Researcher: What surface does this binder cover on RNase P subunit p30 from Metallosphaera?

Target: METCIQDPKLIEISSRLGFQGYIVESRKLDEARWQGVKKRLTLVGDSQVSPNTPIVFSKPLSRAQLVKVLNDIKIHGISLDNDNFYLLKKNLLNLAKSKGKYIEIRLNSSSSSVIRRAIEWGYKGAKVIFSSCASRKSELWAPLSLVNYLAFHGADMKDVITWVYTYPLELFKLVSDNS

Starting minibinder: MIYSSRYRRVFTRYFGRLIKNSSDDELARKLRQFDLAYDEIIDDDDDDDDDDLLEYILERLENL

Modeller: It covers a largely helical patch near the target's C-terminus, including W141, L144, Y149 and F152, flanked by the stretches around R16 and S112. The binder meets it with two helices and an N-terminal loop. All structures and binding outcomes here are computed, and none is measured.

Researcher: The first step makes Y3L and I19L. Binder Y3, in that loop, grazes target G18 and Q20, while I19 in helix 1 rests on target F152. What happens?

Modeller: Predicted affinity holds level, so the starting design remains the current lead. L3 makes no lasting contact, and L19 still rests on F152. Probably little is lost at position 3, and the two branched hydrocarbons suit the ring similarly.

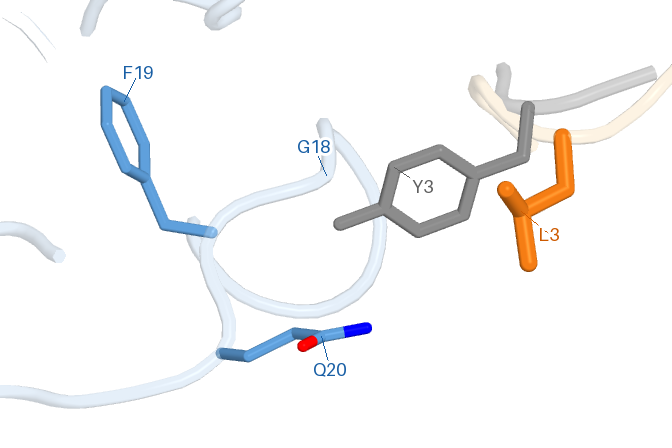
Y3L beside target G18, F19 and Q20, with the old side chain gray, the new one orange and target residues blue. These views use one predicted model apiece and draw its polar contacts as dashes; the text counts only contacts that most of the models share.

Researcher: What about L31Y? Binder L31, in helix 2, lies against target W141 and Y149.

Modeller: Predicted affinity falls sharply, and the mutation is dropped. The variant has no reliable pose. A rigid tyrosine ring with a polar tip may simply not fit where leucine nestles against those aromatics.

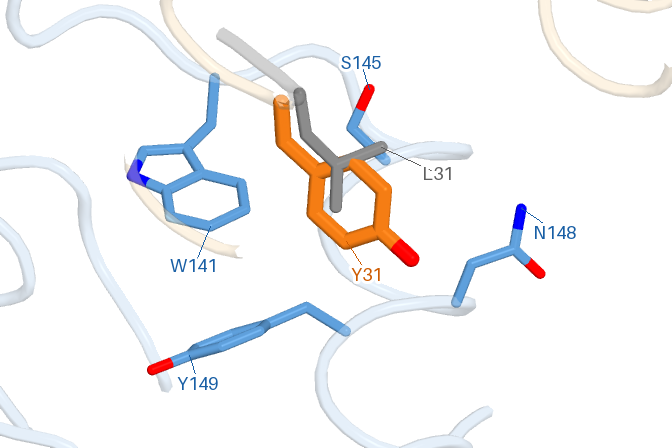
L31Y with target W141, S145, N148 and Y149.

Researcher: Next are R32G and D39E, both in helix 2. R32 hydrogen-bonds to the target's S138 backbone and lies along E139, L140 and W141. D39 forms a salt bridge with target R16.

Modeller: The pair comes out far behind in the prediction and is discarded. No trustworthy pose emerges. Glycine removes arginine's reach and can weaken a helix, while the longer glutamate might misplace the charge. Either could be responsible.

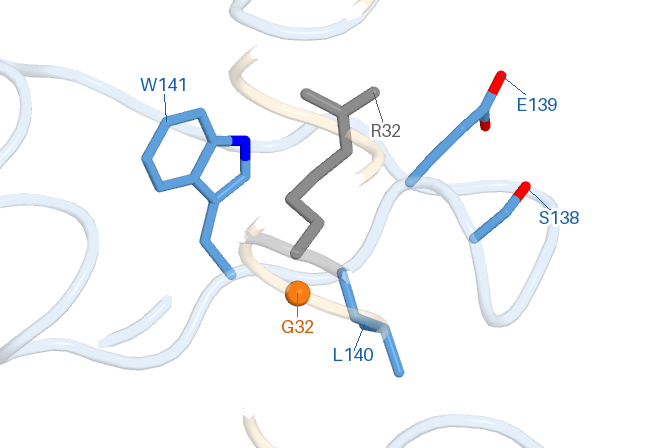
R32G with target S138, E139, L140 and W141.

Researcher: And R32F with I2Q? Binder I2 sits against target L17, G18 and A142, and R32 has the same partners as before.

Modeller: This is predicted to destabilize the complex severely, so the current lead stands. The binder's placement is again uncertain. Phenylalanine cannot supply arginine's side-chain hydrogen bond, and glutamine puts a polar group on a nonpolar spot, but their effects cannot be separated.

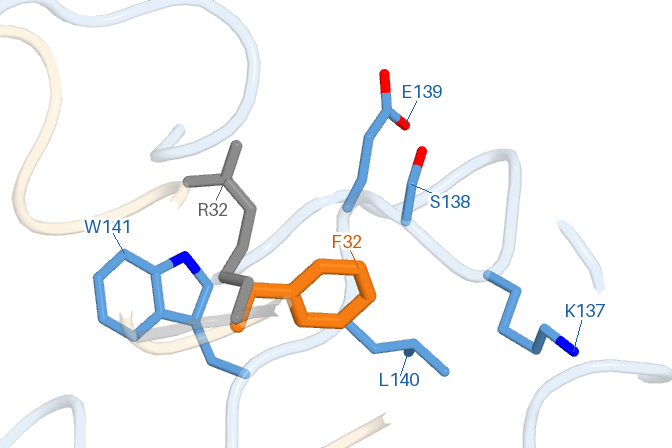
R32F, laid onto the earlier design's pose, with target K137 through W141.

Researcher: How does D24P fare? Binder D24, at the start of helix 2, touches target S112 and forms a salt bridge with R116.

Modeller: Predicted affinity rises, and this becomes the current lead. P24 gives up the salt bridge, keeps S112 and adds F152. Proline is often comfortable in a helix's first turn, and its nonpolar ring against F152 may be worth more than an exposed charge pair.

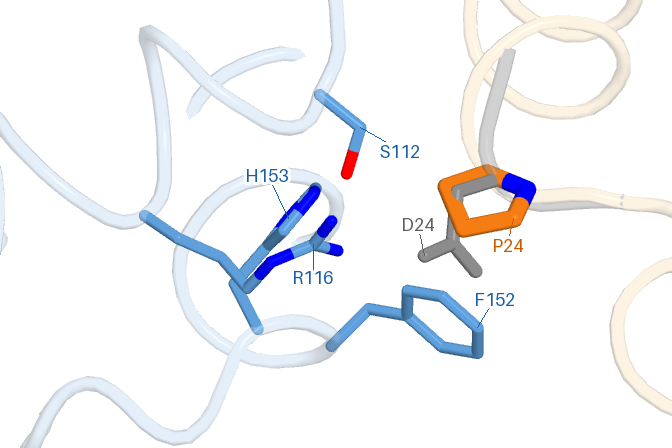
D24P with target S112, R116, F152 and H153.

Researcher: Then come F11H and D47I. F11, in helix 1, contacts target L144, S145 and N148. D47 is in a binder loop with no persistent target contact.

Modeller: Together they are predicted to boost binding, and both carry forward. H11 stays against L144 and hydrogen-bonds to S145, though binder L27 loses target Y149. Histidine plausibly suits this partly polar surface by combining a flat ring with hydrogen bonding. I47 makes no regular contact, yet an indirect contribution remains possible.

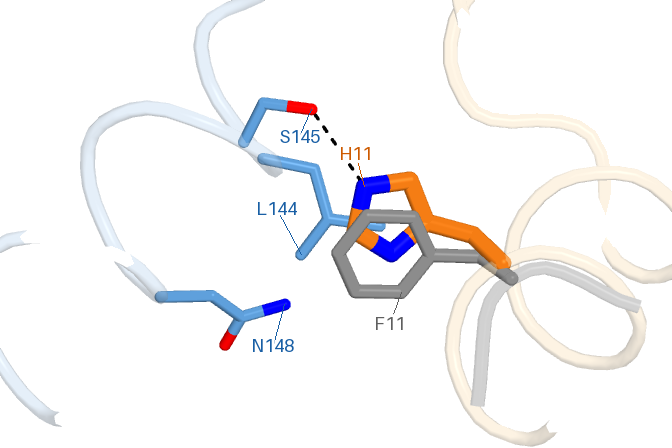
F11H with target L144, S145 and N148.

Researcher: What does D43E do? Binder D43, in helix 2, has no stable partner on the target.

Modeller: Predicted affinity is essentially unchanged, and D43 stays. E43 finds no partner either, as might be expected when the same charge extends slightly farther outside the interface.

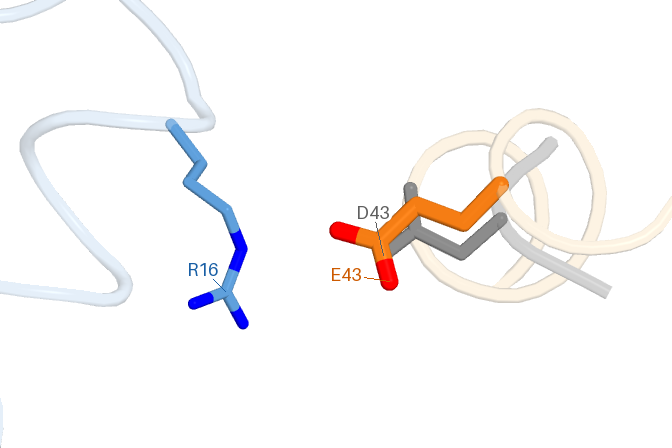
D43E with target R16.

Researcher: Now I19K and A37I. I19 leans on target F152, while A37 in helix 2 makes no sustained contact.

Modeller: This design comes out ahead in the prediction and takes over as the current lead. K19 still meets F152, presumably through its hydrocarbon stem. I37 stays off the target, and a salt bridge from binder E40 to target K137 disappears. These contacts don't explain the gain.

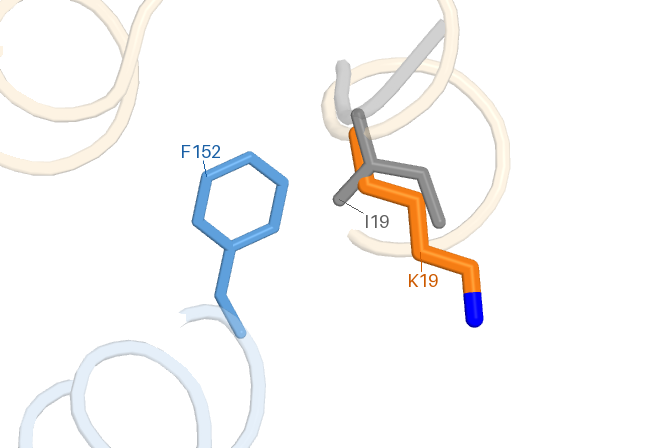
I19K with target F152.

Researcher: What of Y3Q and A28G? Y3 now touches target G18 and hydrogen-bonds to its backbone. A28, in helix 2, sits against target W141 and Y149.

Modeller: The prediction shows no real change, so neither is kept at this step. Q3 only brushes L17, G18, P143 and L144. G28 scarcely reaches the aromatics, and binder L31 loses W141. Those contacts appear dispensable here, unless the mutations offset each other.

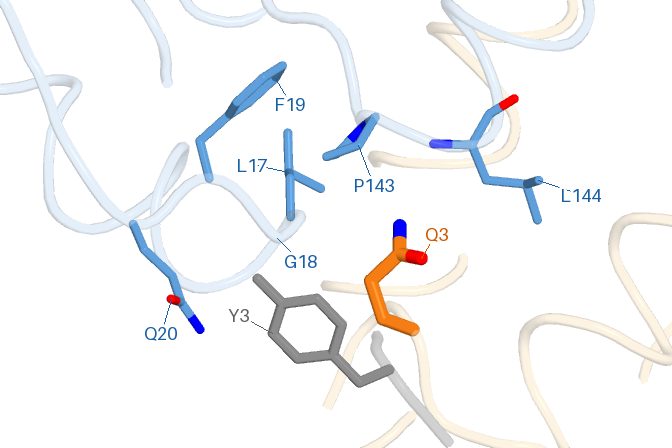
Y3Q with target L17 through Q20, P143 and L144.

Researcher: Suppose Y3A, S22T, P24M and R32W come together. Y3 holds target G18, loop residue S22 grazes F152, P24 touches S112 and F152, and R32 runs along S138 to W141.

Modeller: They are predicted to diminish binding greatly, and all are dropped. A3 loses the hydrogen bond. T22 meets F152, while M24 leaves it and contacts S112, R116, Y149 and H153. W32 keeps the S138 backbone bond but loses E139 through W141. Elsewhere, binder L27 and L36 gain contacts while I2, K19 and L31 lose some. Replacing arginine is a suspect, as it recurs in poor predictions, but always alongside other mutations.

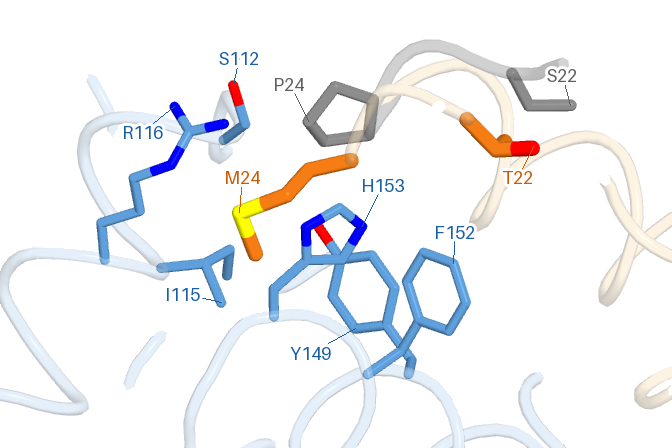
P24M and S22T with target S112, R116, Y149, F152 and H153.

Researcher: The next step combines M1N, Y3Q, R13M and A28G. Binder M1 and helix 1's R13 have no regular target contacts. Y3 still holds G18, and A28 meets W141 and Y149.

Modeller: The set is predicted to stabilize the complex, and all four enter the current lead. N1 skims target S15, R16 and G18, while Q3 touches G18 and hydrogen-bonds to the L17 backbone. M13 stays clear, and G28 hardly touches the aromatics. Binder R8 gains L144, H11 gains N148 and L27 regains Y149, but L31 loses W141 and Y149. Since Y3Q with A28G was neutral, M1N or R13M seems to matter, perhaps by helping the binder settle differently in combination with them.

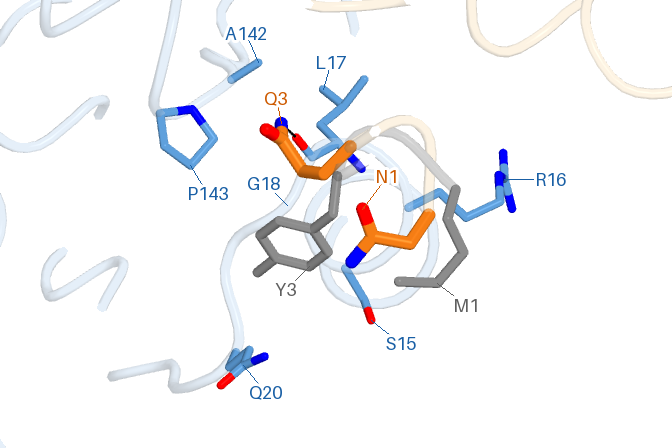
Y3Q and M1N with target S15 through G18, Q20, A142 and P143.

Researcher: How about K19G and D35S? K19 lies on target F152. D35, in helix 2, touches A142 and hydrogen-bonds to S145.

Modeller: Predicted affinity falls steeply, and neither is retained. G19 loses F152, and S35 keeps the S145 bond but loses A142. Binder L31 and L36 shift their contacts, Q3 loses its L17 bond, and L27 leaves Y149. Shortening both side chains probably leaves gaps, and glycine may also loosen helix 1.

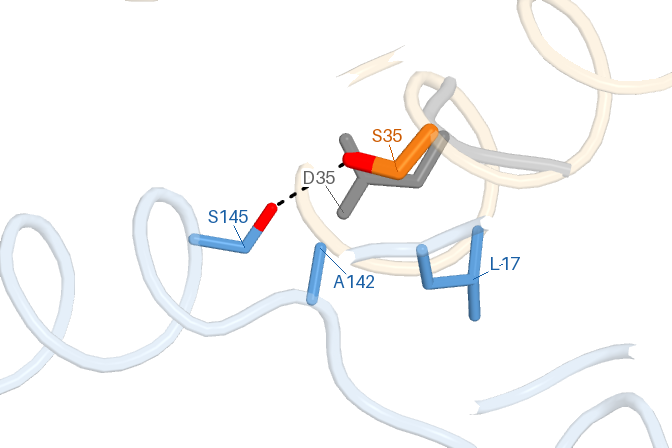
D35S with target L17, A142 and S145.

Researcher: Consider H11K, F15Q, S22T and G28E. H11 touches target L144 and hydrogen-bonds to S145 and N148, and F15 in helix 1 covers N148 and F152. S22 lightly meets F152, as G28 does W141 and Y149.

Modeller: That variant comes out well behind in the prediction, leaving the current lead in place. It has no dependable pose to inspect. Removing two rings from helix 1 could be costly, as could pushing glutamate toward the target's aromatics, but no mutation is isolated.

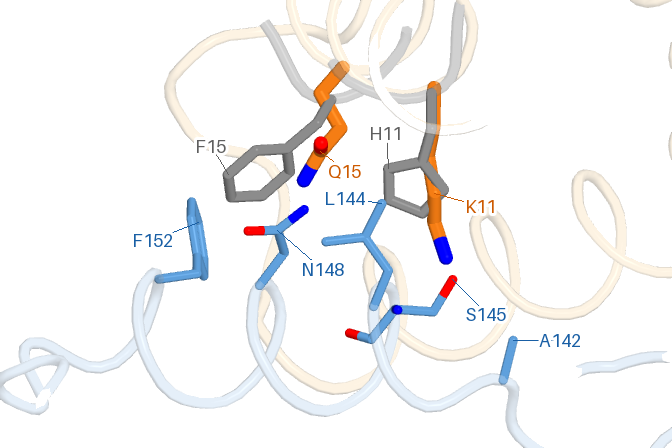
H11K and F15Q, laid onto the earlier design's pose, with target A142, L144, S145, N148 and F152.

Researcher: And N1W with D25L? N1 skims target S15, R16 and G18. D25, early in helix 2, touches S111 and hydrogen-bonds to the S112 backbone.

Modeller: A large fall in predicted affinity rules the pair out. Neither new residue keeps a steady hold on the target. Leucine's side chain cannot replace aspartate's hydrogen bond, a plausible cause, though the bulky tryptophan may also contribute.

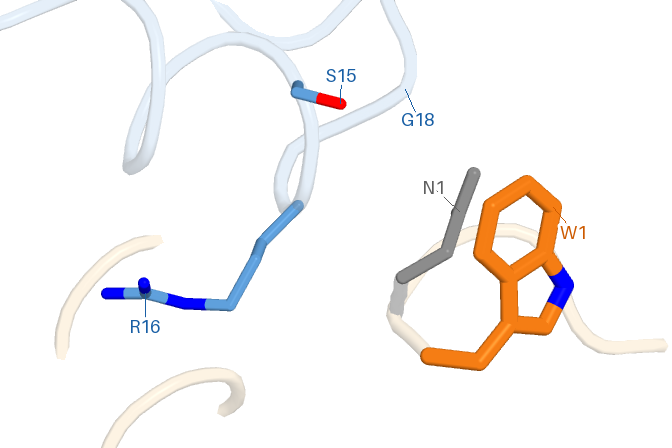
N1W with target S15, R16 and G18.

Researcher: What happens with D35E and L36W in helix 2? D35 meets target A142 and S145, and L36 rests against K137.

Modeller: They are predicted to destabilize the complex markedly and are not adopted. E35 keeps its partners and adds L17, while W36 hydrogen-bonds to the K137 backbone and reaches S138. Binder L31 regains W141 and Y149. However, I2 and Q3 lose their bonds to the R16 and L17 backbones, and H11 loses packing against N148. The added bulk may dislodge the N-terminal loop, outweighing the local gains.

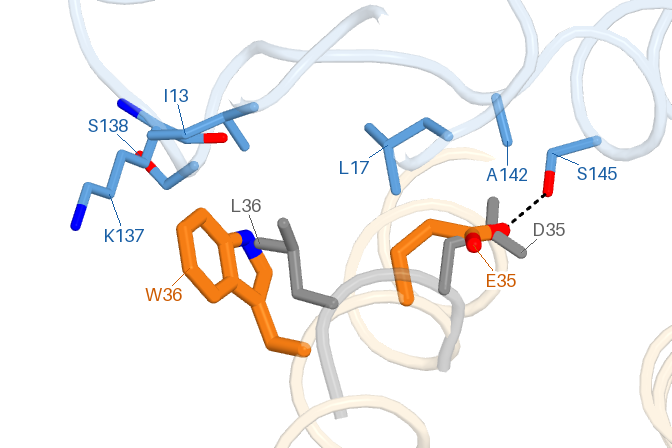
D35E and L36W with target I13, L17, K137, S138, A142 and S145.

Researcher: Which design is best overall?

Modeller: The current lead, carrying M1N, Y3Q, F11H, R13M, I19K, D24P, A28G, A37I and D47I. Its predicted affinity is far above the starting design's, and its interface is confidently modelled.

Final sequence: NIQSSRYRRVHTMYFGRLKKNSSPDELGRKLRQFDLIYDEIIDDDDIDDDDDLLEYILERLENL

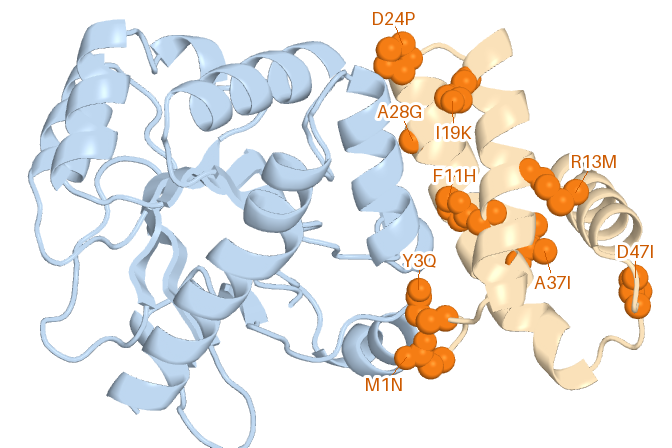
The final complex, with the target pale blue, the binder pale orange and side chains that differ from the start as orange spheres.

Researcher: So what does this target want from a binder?

Modeller: The predictions favor nonpolar cover for target F152, from binder F15, P24, L27 and a side chain with a hydrocarbon stretch at 19. Y7 and R8 cover target L144, and H11 offers a polar ring to S145 and N148. Binder I2 and Q3 hold the target backbone at R16 and L17.

Along helix 2, they favor aspartates at 25, 35 and 39, facing the target's S112 backbone, S145 and R16, with arginine at 32 reaching S138 through W141 and leucines at 31 and 36. Most of these preferences are inferred from grouped mutations. Only proline over aspartate at 24 and leucine over tyrosine at 31 are isolated.

The predictions argue against a bulky ring at 31 and, less directly, against replacing R32, stripping 19 to glycine, removing helix 1's rings or resizing 35 and 36. Extra contacts are no guarantee of higher predicted affinity when existing ones are disturbed.